The binder covers a surface of the RapZ C-terminal domain-containing protein from the Cyanobacteriota/Melainabacteria group that is built mostly from loops, with a few residues contributed by helices. Aromatic side chains lie here among polar and charged ones, so a partner meets both nonpolar rings and groups able to form hydrogen bonds or salt bridges.

The target sequence is: MSDSQGNNAKAPLTVEIVSFGFKYGTPPVANISLDVRFLKNPYWVDELRPLTGLDEPVRKYVLDQGLAQDVLDNLEKLVEHTVPAMLKVKSNSFVIALGCTGGQHRSPAMVEALAERVRSRFSQYQVTSGHRELERMHDDKTASLTAQGSAS

The starting design is a helical minibinder of 69 residues: QRSFSYLRDEMEQMAHFVLREAKKEGFDEKAFKKQFRKESKLAREMGIFTDEQLDEIFKLVLELYKASQ

Predicted structure:
Amino acid sequence: MSDSQGNNAKAPLTVEIVSFGFKYGTPPVANISLDVRFLKNPYWVDELRPLTGLDEPVRKYVLDQGLAQDVLDNLEKLVEHTVPAMLKVKSNSFVIALGCTGGQHRSPAMVEALAERVRSRFSQYQVTSGHRELERMHDDKTASLTAQGSAS
Amino acid sequence: QRSFSYLRDEMEQMAHFVLREAKKEGFDEKAFKKQFRKESKLAREMGIFTDEQLDEIFKLVLELYKASQ
Repeated sequence: MSDSQGNNAKAPLTVEIVSFGFKYGTPPVANISLDVRFLKNPYWVDELRPLTGLDEPVRKYVLDQGLAQDVLDNLEKLVEHTVPAMLKVKSNSFVIALGCTGGQHRSPAMVEALAERVRSRFSQYQVTSGHRELERMHDDKTASLTAQGSAS
Repeated sequence: QRSFSYLRDEMEQMAHFVLREAKKEGFDEKAFKKQFRKESKLAREMGIFTDEQLDEIFKLVLELYKASQ
């Protein structure tokens, strides 16, 4: 079967960057998947334990680690080289998944930081960030509210 | 479930956390054991550590306690 449409430009490539917790299921299917549990865990800091990687104190704790910055540098370089290669094979999506134990602290902070870097450097891409475990909590609450409203 | 060498830092984080929390109740072995059992239950429930890793963390807590005497 041949692709007669050639190399026509399509909608911008979407780079989807998602966080997940290994405790709550297998990693999402992704082009790049990385376990970031080598980073110091905010769970062991009293003030940070109840927060998430979307909260500024946790974000700072995670990103102030030199290793976190080194990893973000390398992931940005992988995006630079691998995403254009996917365009050549006519893909319009690219998924990066970062995981930690609970999906609460390290991986959400790293996902948001990577998304910021990719948006800043590669304005040609549509970049989304998602947080599987944090969104599961939100979706469960939304589904409960929808069920309450469905009787109308 | 095998321990990865780069997880050693998190094992040390837990050991130091247990020591800090135990100091709030008195700096003795009874306080450390109580605090360690509490955190081990939580860590096991969250899937952070295996039972083997928790045994190693307890040894580390005892070593750090003895070194502080």

All structures and changes in binding described here are computational predictions, not measurements.

In the starting model, the binder's first helix lays Glu10, Gln13, Met14 and Phe17 against target Trp44, and binder Ile48 and Phe49 reach the same residue from the loop after the second helix. Binder Met46 and Ile48 meet target Tyr43. Salt bridges join binder Lys24 to target Asp46 and binder Glu39 to target Arg49. Each variant is made from, and compared with, the best design so far, called the parent sequence. Mutations are always in the binder.

The first variant changes glutamine 13 to leucine and alanine 43 to valine, and is predicted to bind more weakly. Gln13 rests against target Trp44 while hydrogen bonding to target Tyr61 and the backbone of Asn41. Ala43, in the second helix, only grazes Trp44. The variant cannot be placed reliably on the target, so its contacts are unknown. Leucine has no amide with which to make the glutamine's hydrogen bonds, a plausible cause, although the valine may also contribute.

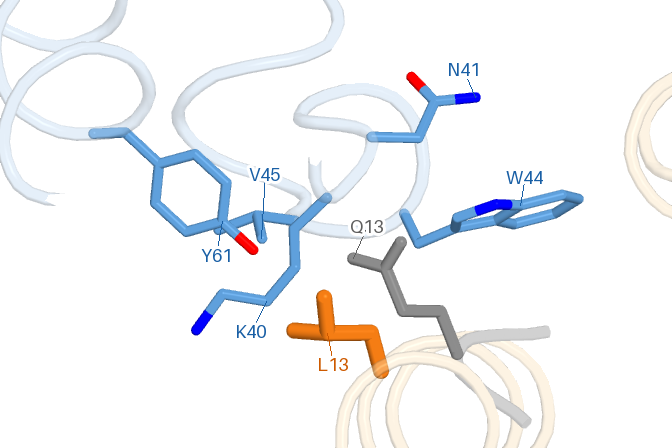
Glutamine 13 to leucine, with the old side chain in gray, the new one in orange, and target Lys40, Asn41, Trp44, Val45 and Tyr61 in blue. Here and below, any dashes link polar atoms that lie close in one sampled model; a bond that most other predictions lack is treated as absent in the text.

Changing methionine 14 to tryptophan together with glutamate 21 to asparagine is expected to reduce affinity. Both positions are in the first helix, where Met14 touches target Trp44 and Glu21 lies near the similarly charged target Asp46. Removing that repulsion seems harmless in principle, which casts suspicion on fitting a bulky indole into the space of a flexible methionine. The model gives no dependable arrangement for this complex, however, and the two effects cannot be separated.

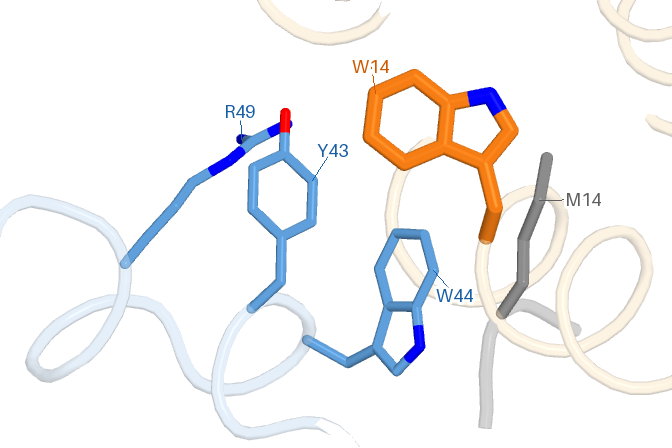
Methionine 14 to tryptophan, shown with target Tyr43, Trp44 and Arg49.

With tyrosine 6 to tryptophan and glutamate 10 to tyrosine, predicted affinity falls. Tyr6, in the loop before the first helix, lies against target Arg37 and Phe38, while Glu10 fits against target Asn41 and Trp44 and hydrogen bonds to both. Each replacement is larger, and tyrosine is unlikely to reproduce the bonding geometry of a carboxylate. Either change could be responsible, since the variant's position on the target is uncertain.

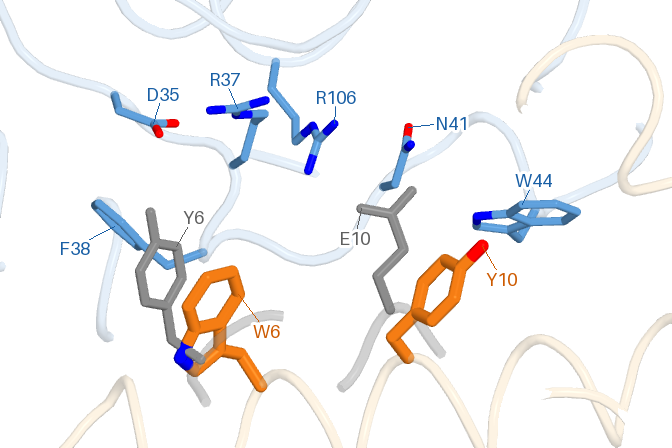
Tyrosine 6 to tryptophan and glutamate 10 to tyrosine, superimposed on the parent's pose beside target Arg37, Phe38, Asn41, Trp44 and Arg106.

The single mutation methionine 14 to leucine is predicted to be deleterious. The parent holds Met14 against target Trp44, whereas the variant has no well-defined binding mode. Leucine is similar in size and also hydrophobic, but it is branched and less adaptable. Together with the tryptophan variant, this suggests that position 14 depends on the slender shape of methionine as well as its nonpolar character.

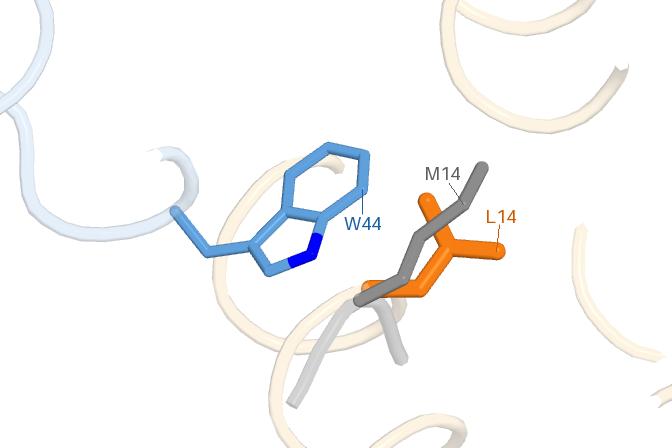
Methionine 14 to leucine, next to target Trp44.

Combining methionine 14 to threonine with glutamate 39 to aspartate is expected to hurt binding. Both mutations shorten a side chain that reaches the target. Threonine may fall short of target Trp44, and aspartate, though still negative, may not span the distance from the second helix to target Arg49. These remain inferences, because no trustworthy placement emerges for the variant. The starting design is still the parent sequence.

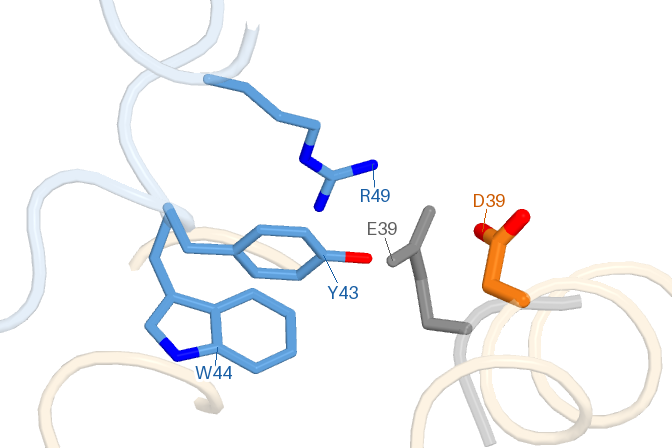
Glutamate 39 to aspartate, superimposed on the parent's pose with target Tyr43, Trp44 and Arg49.

Mutating isoleucine 48 to phenylalanine is expected to enhance affinity. From its loop, Ile48 contacts target Tyr43 and Trp44. Phenylalanine keeps both partners and also reaches target Thr101. Its longer, flat side chain probably suits the neighboring aromatic rings and covers more of the surface beside them, extending an existing contact without sacrificing it. This variant becomes the parent sequence.

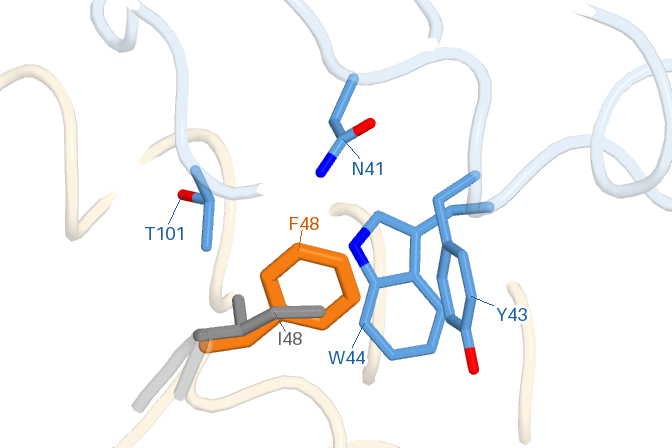
Isoleucine 48 to phenylalanine, among target Asn41, Tyr43, Trp44 and Thr101.

The next variant changes aspartate 9 to methionine and is predicted to bind more tightly. Asp9, in the first helix, has no persistent partner on the target, but methionine lies against target Leu39 and Lys40. Lysine is charged only at its tip, and its hydrocarbon stem can serve as a packing surface much as leucine does. The contact between binder Phe49 and target Trp44 fades in this model, a loss that the gain apparently outweighs. Met9 is carried forward with Phe48.

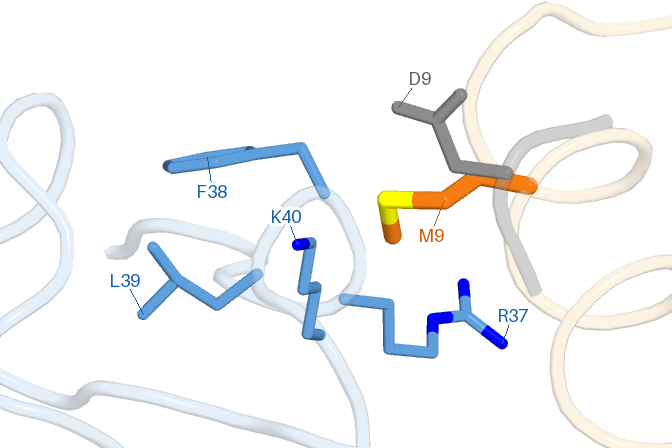
Aspartate 9 to methionine, alongside target Arg37, Phe38, Leu39 and Lys40.

Returning phenylalanine 48 to isoleucine lowers predicted affinity. Isoleucine still meets target Tyr43 and Trp44, but the contact with target Thr101 disappears. The preference for phenylalanine therefore holds with either aspartate or methionine at position 9, which strengthens the inference that its extra reach matters. The parent sequence keeps Phe48.

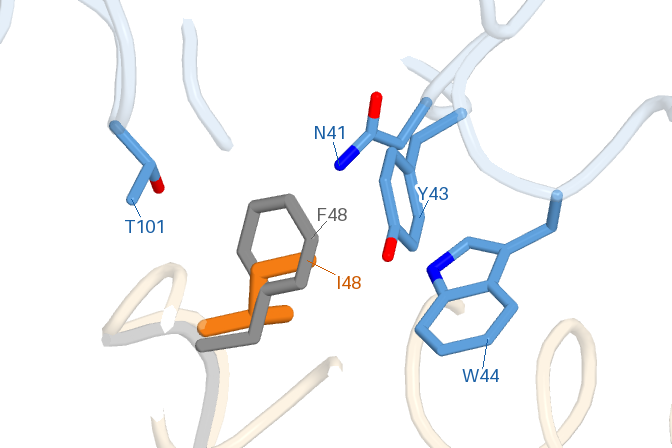
Phenylalanine 48 to isoleucine, with target Asn41, Tyr43, Trp44 and Thr101.

Pairing glutamine 13 to leucine with phenylalanine 49 to valine is predicted to be strongly deleterious. In the parent, Gln13 lies against target Lys40 and Trp44 and hydrogen bonds to Tyr61 and the Asn41 backbone, whereas the loop residue Phe49 only brushes Trp44. The variant yields no convincing complex. Leucine at position 13 has now appeared in two unfavorable variants, which points toward the lost hydrogen bonds, although neither variant tests that mutation alone.

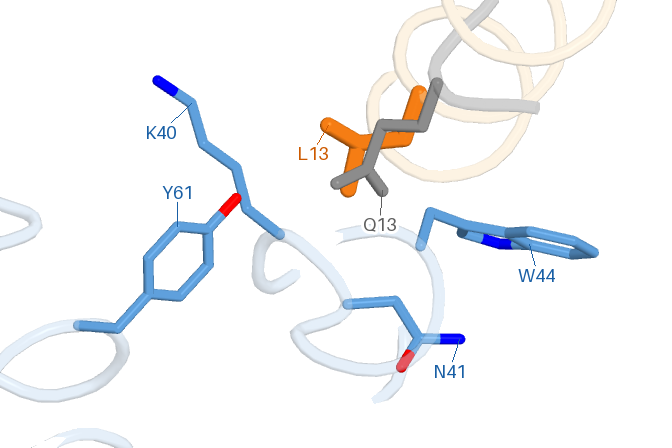
Glutamine 13 to leucine, surrounded by target Lys40, Asn41, Trp44 and Tyr61.

When the mutations are serine 3 to asparagine and glutamate 21 to glutamine, predicted affinity rises. Position 3, in the opening loop, makes no lasting contact with either side chain. At position 21, a carboxylate close to target Asp46 gives way to a neutral amide that hydrogen bonds to it. Exchanging repulsion for attraction at the same side-chain length is the likelier explanation, though a contribution from Asn3 cannot be excluded. Both mutations enter the parent sequence.

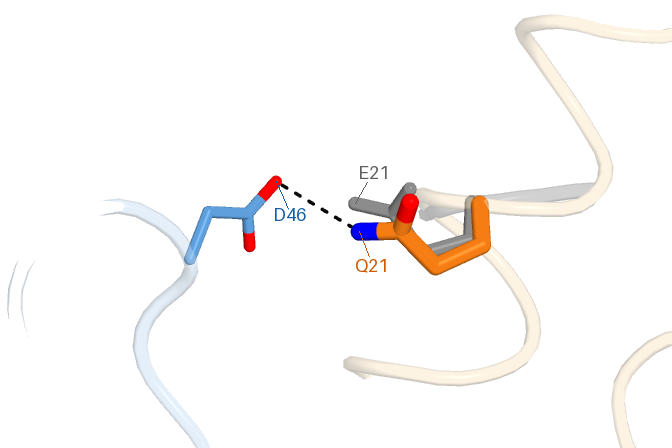
Glutamate 21 to glutamine, opposite target Asp46.

Changing arginine 20 to asparagine is predicted to be neutral. In the parent, Arg20 extends from the first helix to hydrogen bond with the backbone of target Trp44 and form a salt bridge with target Asp46. The shorter asparagine keeps neither interaction, so the contacts alone do not account for the outcome. Such polar interactions may barely repay the cost of displacing water and immobilizing a long side chain. Arg20 is retained.

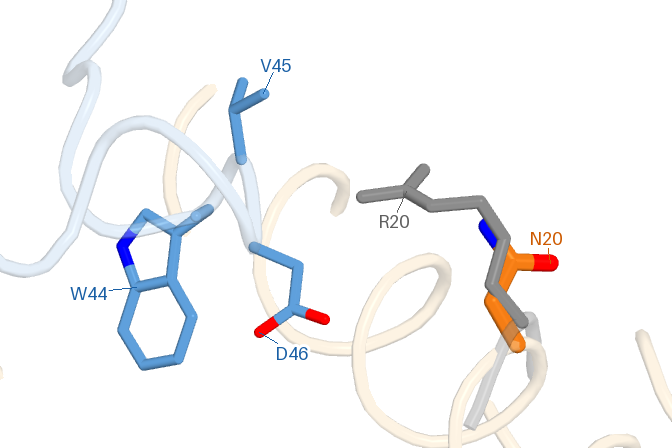
Arginine 20 to asparagine, near target Trp44, Val45 and Asp46.

A variant carrying methionine 11 to glutamine and aspartate 28 to threonine is expected to help binding. Position 11 is in the first helix and position 28 in the following loop, and neither engages the target consistently before or after mutation. Elsewhere, binder Met9 regains a contact with target Leu39 that had lapsed in the parent's model. A subtle adjustment of the helix is conceivable, but no direct contact explains the gain or assigns it to one mutation. Both are carried forward.

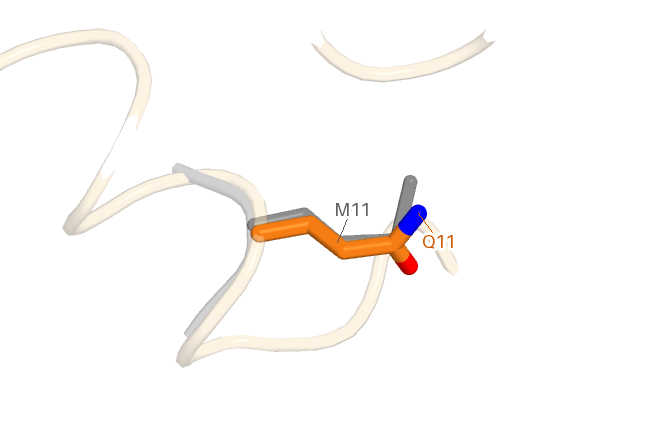
Methionine 11 to glutamine, with no target residue near enough to be shown.

On mutation of glutamine 13 to valine, predicted affinity falls sharply. The parent's glutamine nestles against target Lys40, Asn41 and Trp44, with hydrogen bonds to the Asn41 backbone and Tyr61, and the variant has no reliable bound arrangement. This time the effect belongs to position 13 alone. Valine is short and less suited to a helix, but what it shares with the helix-friendly leucine tried earlier is the absence of a polar group. Loss of the hydrogen-bonding amide is thus the simplest reading of all three variants, and Gln13 stays.

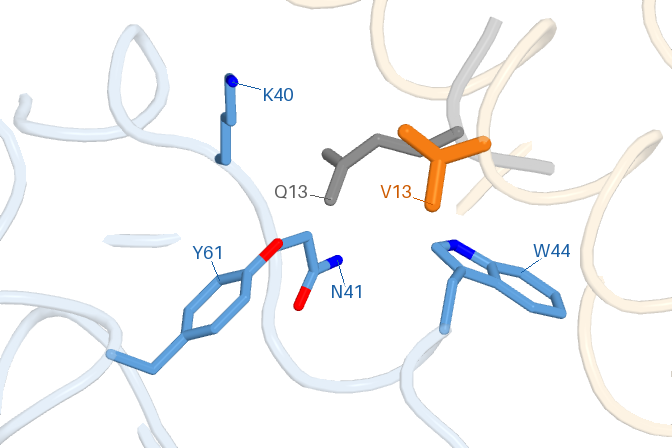
Glutamine 13 to valine, shown with target Lys40, Asn41, Trp44 and Tyr61.

Introducing phenylalanine 4 to serine and glutamate 25 to leucine leaves predicted affinity about the same. Position 4 in the opening loop and position 25 in the first helix have no stable contact with the target in either design. That probably explains why such large changes in polarity are tolerated. The parent sequence is kept.

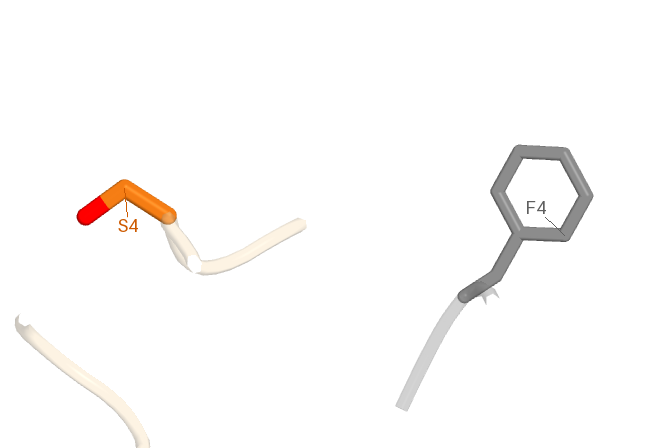
Phenylalanine 4 to serine, with the parent binder superimposed on the variant's pose and no target residue within drawing range.

The combination of threonine 50 to asparagine and aspartate 55 to lysine is expected neither to help nor to hurt. Thr50 lies in the loop after the second helix and Asp55 in the third helix, and neither the old nor the new residues settle against the target. Even a charge reversal seems to matter little without a partner across the interface. Neither mutation is adopted.

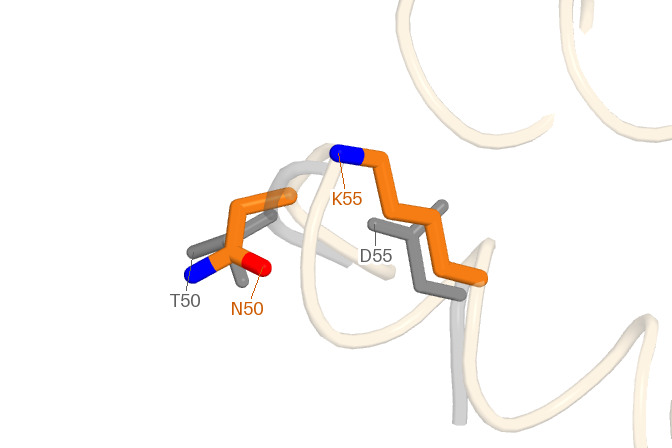
Threonine 50 to asparagine and aspartate 55 to lysine, with no target residue close enough to appear.

Mutating leucine 62 to arginine is predicted to have essentially no effect on binding. This position is also in the third helix, and neither side chain makes a sustained contact with the target. The result is consistent with that helix lying outside the binding surface, and the parent sequence remains unchanged.

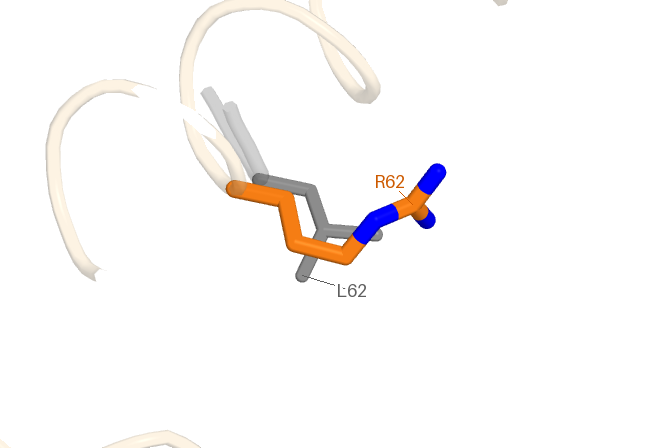
Leucine 62 to arginine, with no target residue in the immediate vicinity.

The best design overall combines serine 3 to asparagine, aspartate 9 to methionine, methionine 11 to glutamine, glutamate 21 to glutamine, aspartate 28 to threonine and isoleucine 48 to phenylalanine. It is predicted to bind much more tightly than the starting design, and its interface is modelled with confidence.

Its sequence is: QRNFSYLRMEQEQMAHFVLRQAKKEGFTEKAFKKQFRKESKLAREMGFFTDEQLDEIFKLVLELYKASQ

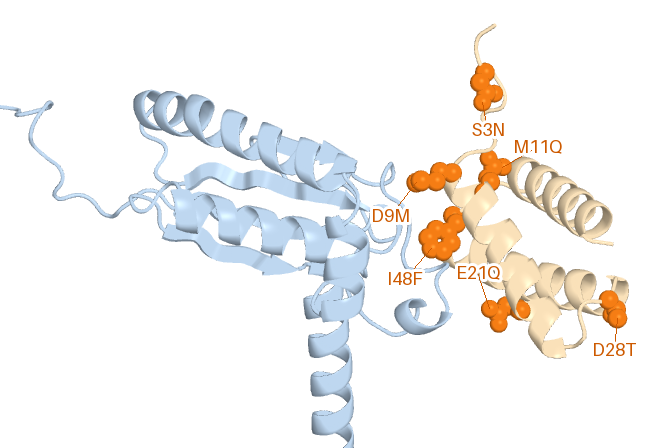
The final complex, with the target in pale blue, the binder in pale orange and the side chains that differ from the starting design as orange spheres.

For this target, the predictions favor a binder that surrounds target Trp44, here with Glu10, Gln13, Met14, Phe17, Phe48 and Phe49. The clearest preferences are for glutamine at position 13, where it hydrogen bonds to target Tyr61 and the Asn41 backbone, a flexible methionine at position 14, and an aromatic ring at position 48 that reaches target Tyr43 and Thr101. Methionine at position 9 usefully extends the nonpolar contact to target Leu39 and Lys40.

Around this center, the favored design complements the target's charges, although these pairings are not tested singly. Binder Glu10 and Glu39 pair with target Arg106 and Arg49, respectively, while binder Gln21 and Lys24 offer a hydrogen bond and a positive charge to target Asp46. The predictions argue against aliphatic residues at position 13, branched or bulky ones at position 14 and the shorter isoleucine at position 48. More tentatively, they discourage a negative charge beside target Asp46 and the joint enlargement of binder positions 6 and 10.